Shaping a nanobody against a PRC-barrel domain-containing protein

Our starting design was a nanobody of 113 residues, and it had no dependable predicted position on its target, a PRC-barrel domain-containing protein. Every structure and binding outcome here was computed rather than measured.

Target sequence: MTTGEAMPSIEAELYELSMPGRLLGKEVLDSRARRIGIVRSIRIAIHPTRSELIVKGAEVEFPVDFAKVDTVGTVVQLNSTVKEAEEIEVHDVIRLQKEVLDDIKSYLGAR

Starting nanobody: EVQLVESGGGVVQPGGSLRLSCVASRIILGLYATAWYRQTPGNQRDWLATIRSSGSTDYADSVKGRFTVSRDNAKNTVYLQMNSLRPEDTALYYCRDAYKGYWGQGTLVTVSS

Computed backbone of the complex, before any changes:
């Protein structure tokens, strides 16, 4: 869709966005080789266009600008650190992945 | 199980050079980021350098220009080339794999005259 006029900012969260491999539930690693969270969703804003990963961390969720994403494979590798992030342990991964799944179920059940 | 084994530490005079090696088993280092850290007694481990799966590198300000991290995929090995060593570089050096986040046993570097 092409537009030449000003529009209000529109934001959306995407839970099933496919890129090579699935993003939802992947571990996120920072530039210091620390595991900092799990991909929960992608937030897209329009006017202006911005794309962010929403990462579920140990205590808080935080956005990560796509410009910070280095590669996506088995994990999401970032090219920087994230101020809000704390390193998580392996047992946190399973818990956080379950929480992401529960979030999706709750969202779908409300509709 | 993933294991990381550091080697190449030793005693060197100020201004000298050492090359540390980190060899991994049961994981291909080129698939994930590998980082070097060091630790002195009574202190937390300090991040030094990272080589990402892409091959891009990052350095702490304290070692930039003196240390170089590199990877040899054929040997599944990550190196830390340390030049212009100073007494304050004396520490136990660790590599860390991003995938599991485990630390090796470390290799001791002593810089003294």
């Amino acid at each position: 869709m092409t537009t030449g006029e000003a529009m209000p900012s529109i934001e959306a969260e995407l839970y099933e966005l496919s890129m090579p491999g699935r993003l939802l539930g992947k571990e996120v690693l920072d530039s210091r080789a620390r595991r900092i969270g799990i991909v929960r969703s992608i937030r897209i804003a329009i006017h202006p266009t911005r794309s962010e990963l929403i990462v579920k961390g140990a205590e808080v969720e935080f956005p990560v600008d796509f410009a910070k994403v280095d590669t996506v494979g088995t994990v999401v590798q970032l090219n920087s650190t994230v101020k809000e992030a704390e390193e998580i342990e392996v047992h946190d991964v399973i818990r956080l992945q379950k929480e992401v799944l529960d979030d999706i179920k709750s969202y779908l059940g409300a509709r | 199980e993933v294991q990381l084994v550091e080697s190449g530490g030793g005693v060197v005079q100020p201004g000298g050079s050492l090359r540390l090696s980190c060899v991994a088993s049961r994981i291909i280092l080129g698939l994930y980021a590998t980082a070097w850290y060091r630790q002195t007694p009574g202190n937390q481990r300090d991040w030094l350098a990272t080589i990402r799966s892409s091959g891009s590198t990052d350095y702490a300000d304290s070692v930039k220009g003196r240390f170089t991290v590199s990877r040899d995929n054929a040997k599944n090995t990550v190196y830390l080339q340390m030049n212009s060593l100073r007494p304050e570089d004396t520490a136990l050096y660790y590599c860390r794999d991003a995938y599991k986040g485990y630390w090796g046993q470390g290799t001791l570097v002593t810089v003294s005259s």

Numbering runs sequentially along each chain, without an antibody scheme. Substitutions were always in the binder, and each candidate was compared with the incumbent, the best design up to that point.

We begin in the CDR1 loop, where incorporating Ala33Glu was predicted to reduce affinity. Neither the small alanine nor the charged glutamate gave a reliable placement, so no contact explained the difference.

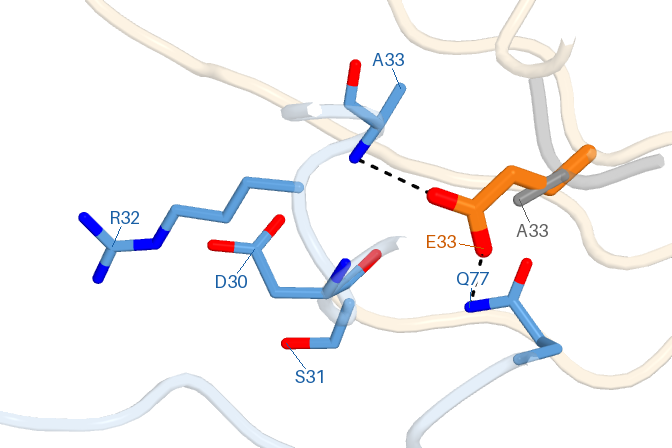
Ala33Glu near target Arg32, Ala33 and Gln77, with the old side chain gray, the new one orange and target residues blue. Here and below, any dashes link polar atoms that lie close in one sampled model; some don't hold up in repeat predictions, and the text doesn't count them.

According to the prediction, Ser54His in CDR2 made the binder worse at holding the target. A small hydroxyl side chain became a ring, but with both complexes uncertain, the cause stayed open.

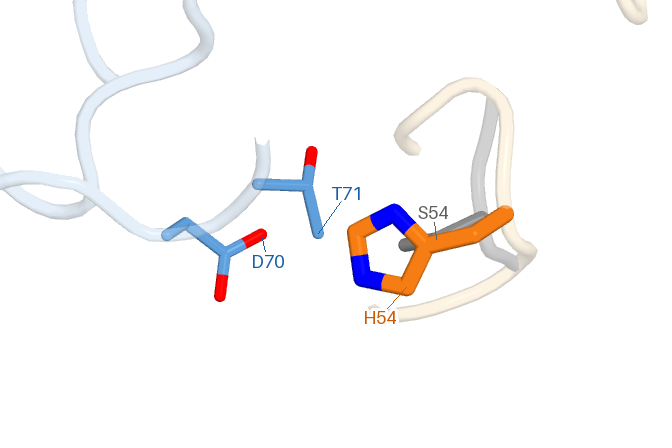
Ser54His near target Asp70 and Thr71, with the old binder laid onto the new pose.

If Asp58Asn was made in CDR2, binding was expected to be better. A credible complex now emerged, with Asn58 resting against target Ser31 and hydrogen bonding to the backbone of target Asn79. The amide keeps aspartate's size while shedding its charge and adding a hydrogen bond donor, which may have suited this uncharged patch. This candidate became the incumbent.

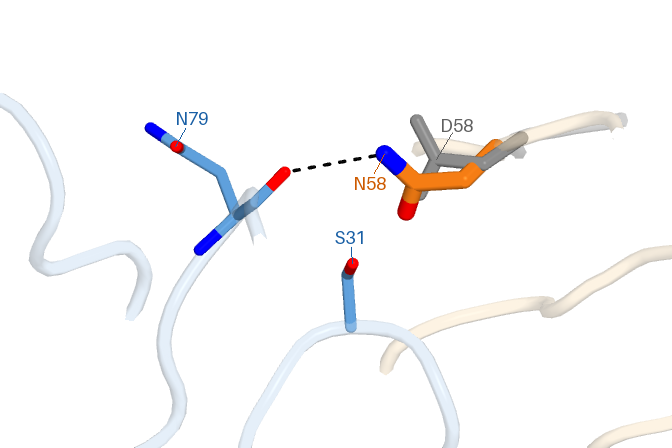
Asp58Asn beside target Ser31 and Asn79.

Introducing Tyr32Asn in CDR1 and Arg52Val in CDR2 sharply lowered predicted binding. Tyr32 had leaned on target Val75, while Arg52 had lain against target Asp70, Gln77 and Asn79 and formed a salt bridge with the aspartate. With both the ring and the positive charge gone, the complex became uncertain, and either loss could have been responsible.

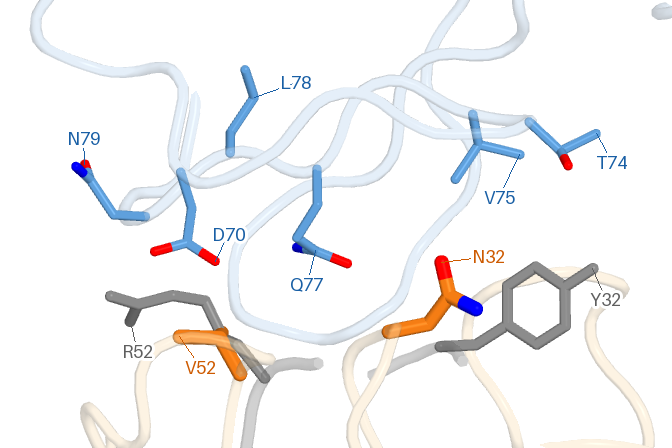
Arg52Val and Tyr32Asn with target Asp70, Val75, Gln77 and Asn79.

Incorporating Ala33Pro left predicted affinity about the same. The alanine had only grazed target Ala33 and Gln77, whereas proline settled against both and against target Leu29. The binder's Tyr32 also reached that leucine, and its Ala98 gained a backbone hydrogen bond to target Arg35. The extra contact brought no clear advantage, and the incumbent stayed.

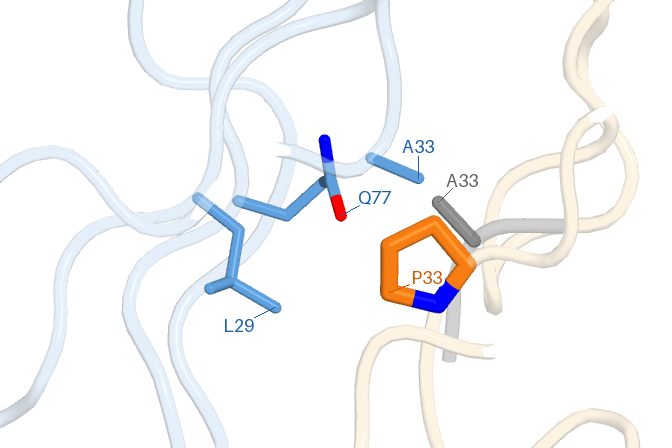
Ala33Pro beside target Leu29, Ala33 and Gln77.

According to the prediction, Ala35Pro in CDR1 with Ser54Pro in CDR2 left the binder far worse at holding the target. Ala35 had brushed target Arg32 and Ala33, and Ser54 had hydrogen bonded to target Asp70. No reliable placement survived. Proline lacks serine's hydroxyl and constrains the backbone, so lost bonding and distortion were both plausible causes.

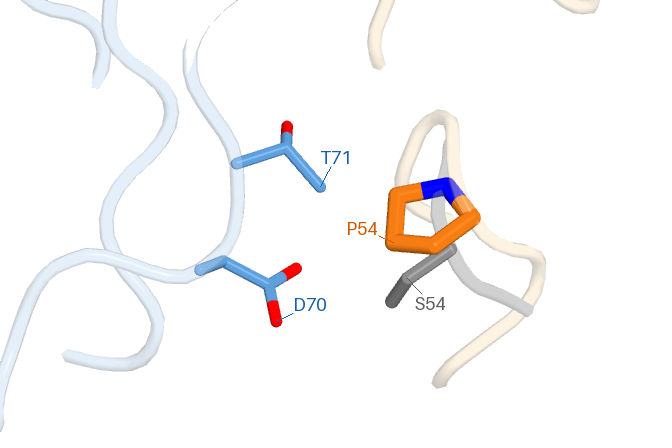
Ser54Pro near target Asp70 and Thr71.

If Arg96Pro, Ala98Trp and Tyr99Ser were made together in CDR3, modelled binding was better. Ala98 had rested on target Ala33, but tryptophan spread across target Leu29, Arg35 and Val75 and made a backbone hydrogen bond to the arginine. Ser99 kept the tyrosine's backbone bond to that same residue. Pro96 gave up a salt bridge with target Glu87 and had no lasting contact, and the binder's Tyr32 slipped off target Val75.

Covering greasy surface with a broad ring is an attractive explanation, although the tryptophan was never tested alone. All three substitutions were carried forward.

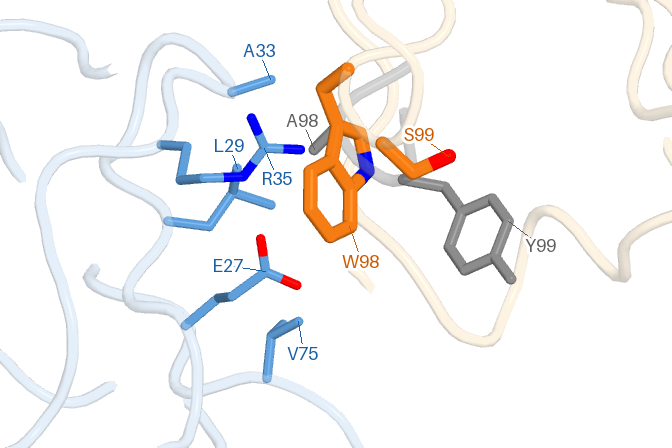
Ala98Trp and Tyr99Ser with target Leu29, Arg35 and Val75.

Introducing Tyr32Phe and Ala35Gly lowered predicted binding greatly, leaving no trustworthy complex. Tyr32 had only skimmed target Thr74, and Ala35 had been similarly light on target Arg32 and Ala33. Such faint contacts hardly explained the result, though the missing hydroxyl or methyl might have supported the binder's own shape.

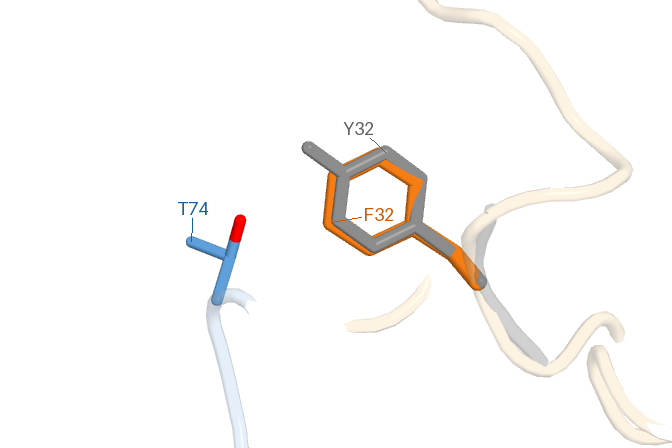
Tyr32Phe near target Thr74, with the variant laid onto the earlier design's pose.

Incorporating Ala35Asp, Asn58Gly and Ser99Gly caused a large drop in predicted affinity, and the placement became unreliable. A charge arrived where alanine had grazed the target, the amide that met target Ser31 and Asn79 disappeared, and the backbone bonded to target Arg35 became more flexible. Their effects could not be separated.

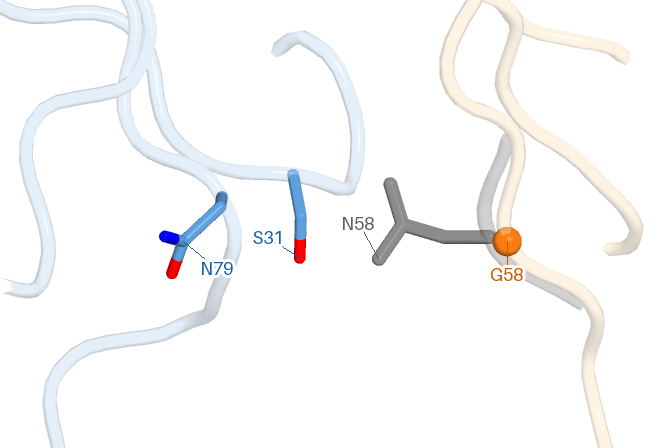
Asn58Gly near target Ser31 and Asn79, with the variant laid onto the earlier design's pose.

According to the prediction, combining Tyr32His, Thr50Asn and Gly101Leu, one in each CDR, made the binder much worse at holding the target. Tyr32 and Gly101 had made only glancing contact with target Thr74 and Val90, respectively. Thr50 had fitted against target Ser31 and hydrogen bonded to its backbone, making it a reasonable suspect, but the uncertain complex that resulted could not single it out.

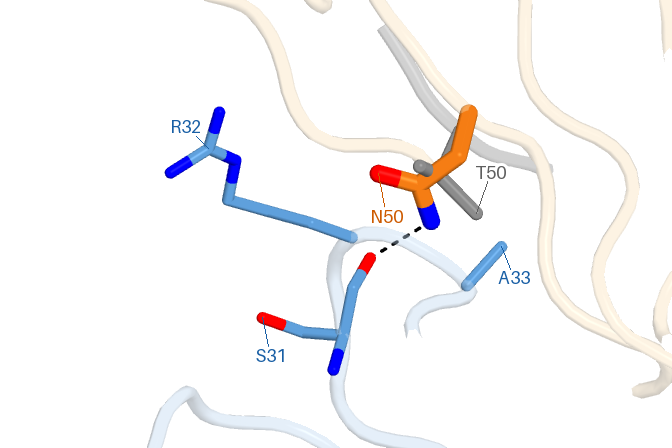
Thr50Asn near target Ser31, Arg32 and Ala33.

If Lys100Thr was made in CDR3, binding was expected to improve. Lysine had lightly touched target Arg35 and Val90, and threonine brushed only the valine. With no new contact to credit, one inference was that removing a positive charge near the arginine eased repulsion. This candidate became the incumbent.

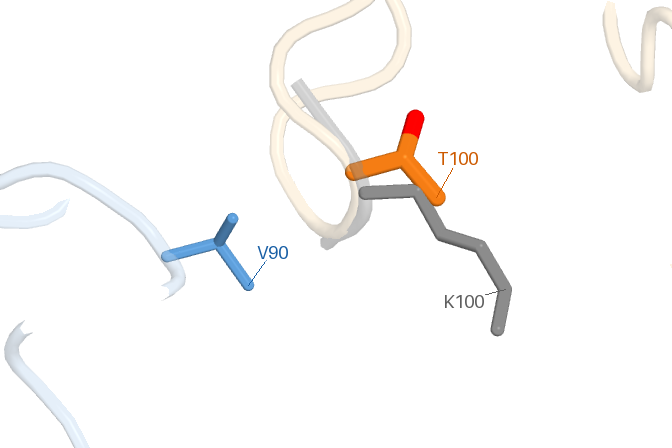
Lys100Thr beside target Val90.

Introducing Asn58Arg steeply lowered predicted binding. Asparagine had nestled against target Ser31 and bonded to the backbone of target Asn79, while arginine gave no dependable complex. Since aspartate had also fared worse, the site seemed to prefer a compact, neutral, polar group.

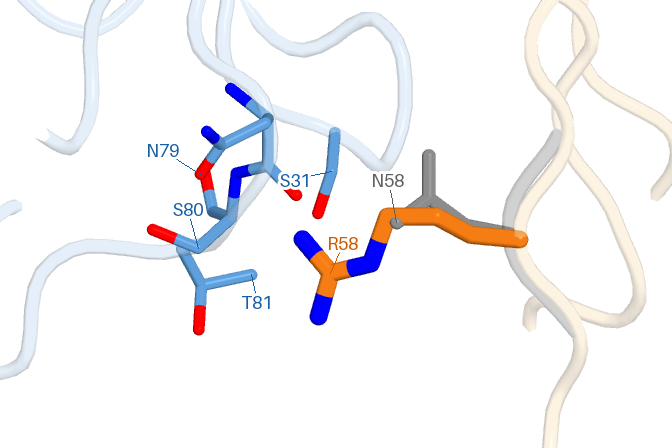
Asn58Arg near target Ser31 and Asn79, with the variant laid onto the earlier design's pose.

Incorporating Leu31Arg and Ala33Pro in CDR1 boosted predicted affinity. Leu31 had made no lasting contact, but Arg31 formed a backbone hydrogen bond to target Gln77. Proline turned alanine's light touch on target Leu29, Ala33 and Gln77 into close packing. Nearby, the binder's Tyr32 settled onto target Thr74, and its Ser53 traded a hydrogen bond to target Thr71 for bonding with Gln77.

Proline alone had made little difference in an earlier background, so the gain may have depended on position 31 or on the intervening CDR3 changes. Both substitutions were carried forward.

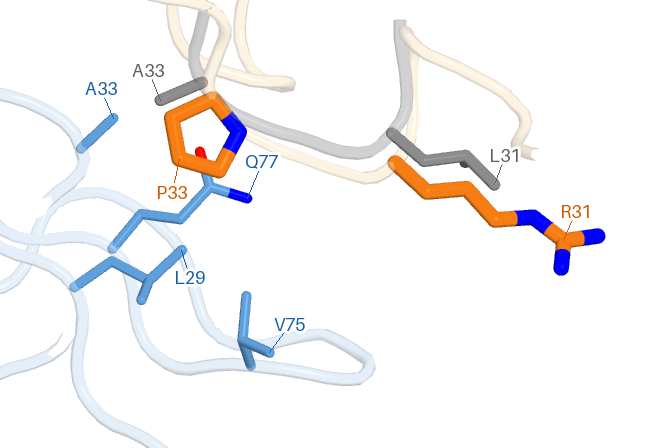
Ala33Pro and Leu31Arg with target Leu29, Ala33, Val75 and Gln77.

According to the prediction, Arg52Thr made the binder far worse at holding the target. Threonine still touched target Asp70 and Gln77 and hydrogen bonded to the aspartate, but the salt bridge and the reach to target Asn79 were gone. The binder's Arg31 and Ser53 also lost their backbone bonds to Gln77, and its Tyr32 left target Val75. Arginine's length and charge apparently steadied the wider interface.

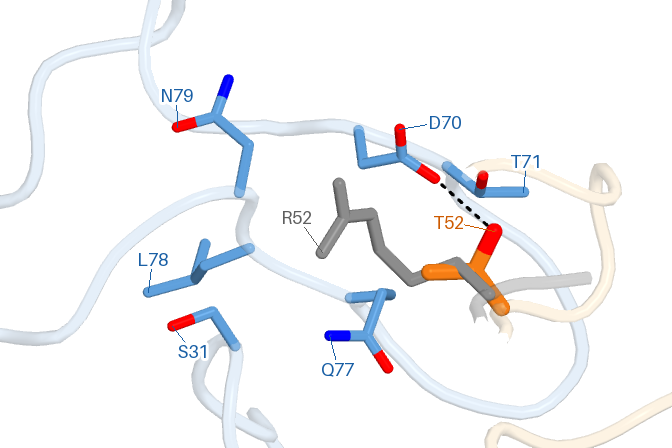
Arg52Thr with target Asp70, Gln77 and Asn79.

If Arg52Gly, Ser56Asp and Trp98Leu were made together, predicted binding was much poorer, with no reliable placement. Glycine removed the salt bridge to target Asp70, and aspartate put a like charge where Ser56 had hydrogen bonded to it. Leucine offered less surface than the ring that had covered target Leu29, Arg35 and Val75. Any of these could have contributed.

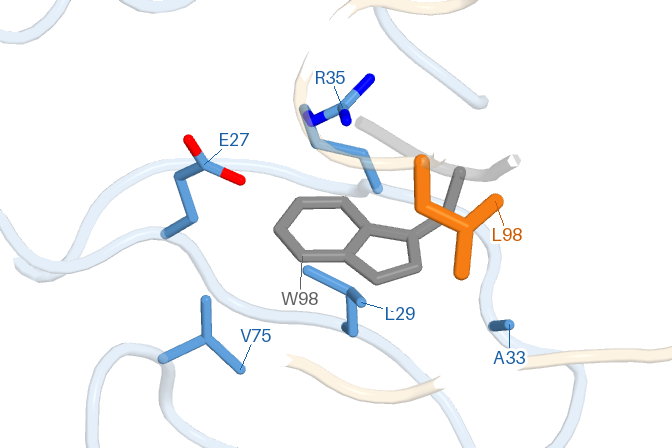
Trp98Leu near target Leu29, Arg35 and Val75.

Introducing Tyr32Lys, Ser53Gly and Ser54Leu lowered predicted binding. Lysine gave up tyrosine's packing on target Thr74 and Val75, glycine lost serine's bonding to target Gln77, and leucine exchanged a hydrogen bond to target Asp70 for contact with Thr71. The binder also lost Arg31's bond to Gln77, Ser56's bond to Asp70 and Trp98's packing on target Arg35. The new greasy contact seemed poor compensation.

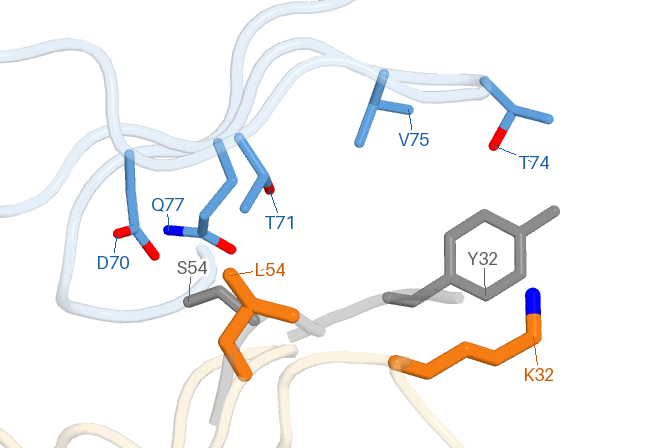
Tyr32Lys and Ser54Leu with target Asp70, Thr71, Thr74 and Val75.

Incorporating Ser99Gly by itself reduced predicted affinity, even though the backbone hydrogen bond to target Arg35 remained. The binder's Ser53 regained its bond to target Thr71, but it and Arg31 lost their backbone bonds to target Gln77, and Tyr32 left target Val75. Glycine's flexibility may have let the whole binder shift.

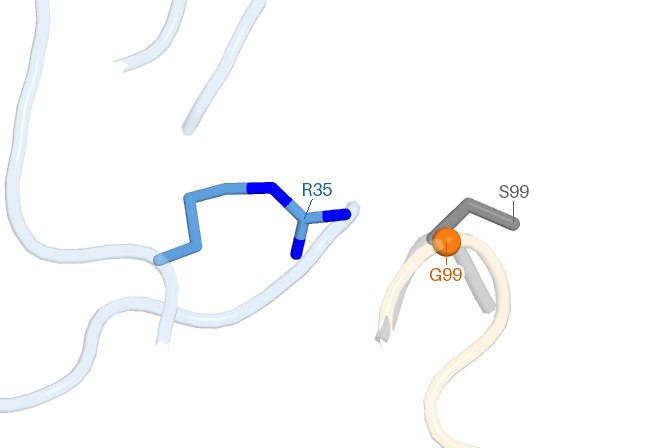
Ser99Gly beside target Arg35.

According to the prediction, Arg31Gln made the binder neither clearly better nor worse at holding the target. Both residues formed the backbone hydrogen bond to target Gln77, which suggested that the positive charge was dispensable. The incumbent kept its arginine.

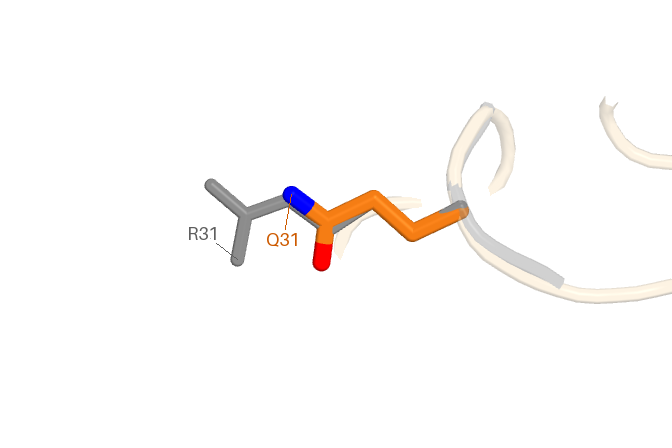
Arg31Gln, with no target residue close enough to be drawn.

If Thr50Val was made, binding was expected to be far poorer. Valine has nearly threonine's shape, with a methyl in place of the hydroxyl. It lost the hydrogen bond to the backbone of target Ser31 and merely grazed that residue and target Ala33. The binder's Tyr37 and Asn58 also lost their bonds to the backbones of target Arg32 and Asn79, respectively. The hydroxyl probably anchored this polar patch.

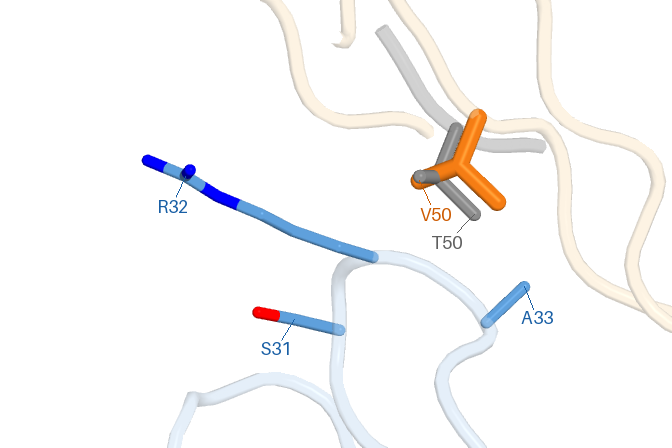
Thr50Val with target Ser31, Arg32 and Ala33.

The best design overall therefore carried Leu31Arg, Ala33Pro, Asp58Asn, Arg96Pro, Ala98Trp, Tyr99Ser and Lys100Thr. Its predicted binding was far better than that of the start, and its modelled interface was well defined.

Final nanobody: EVQLVESGGGVVQPGGSLRLSCVASRIILGRYPTAWYRQTPGNQRDWLATIRSSGSTNYADSVKGRFTVSRDNAKNTVYLQMNSLRPEDTALYYCPDWSTGYWGQGTLVTVSS

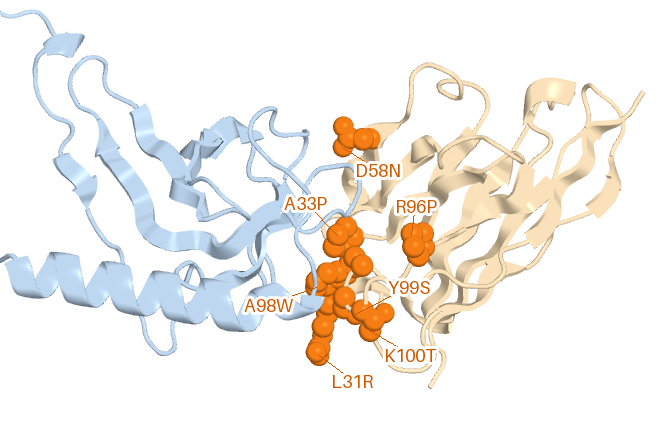
The whole final complex, with the target pale blue, the binder pale orange and side chains that differ from the start as orange spheres.

So what did this target want? Above all, the predictions favored precise polar contacts from CDR2: a long, positive arginine at binder position 52 facing target Asp70, a threonine hydroxyl at 50 for the backbone of target Ser31, and a neutral asparagine at 58 for the backbone of target Asn79. Serines at 53, 54 and 56 added hydrogen bonds to target Gln77 and Asp70, while framework Tyr37 and Trp47 held target Arg32.

Beside that network, the favored design laid rings over target Leu29, Ala33, Thr74 and Val75, using binder Tyr32, Pro33 and Trp98, though their individual benefits were not established. Binder positions 31, 98 and 99 bonded through the backbone. Arginine and glutamine served equally at 31, serine was preferred to glycine at 99, and threonine to lysine at 100.

The predictions argued against shortening the binder's Arg52, removing the hydroxyl at 50, placing a charge at 58 or loosening the backbone at 99. They also counselled caution in replacing its Tyr32 or Ala35, although those losses always came alongside other substitutions.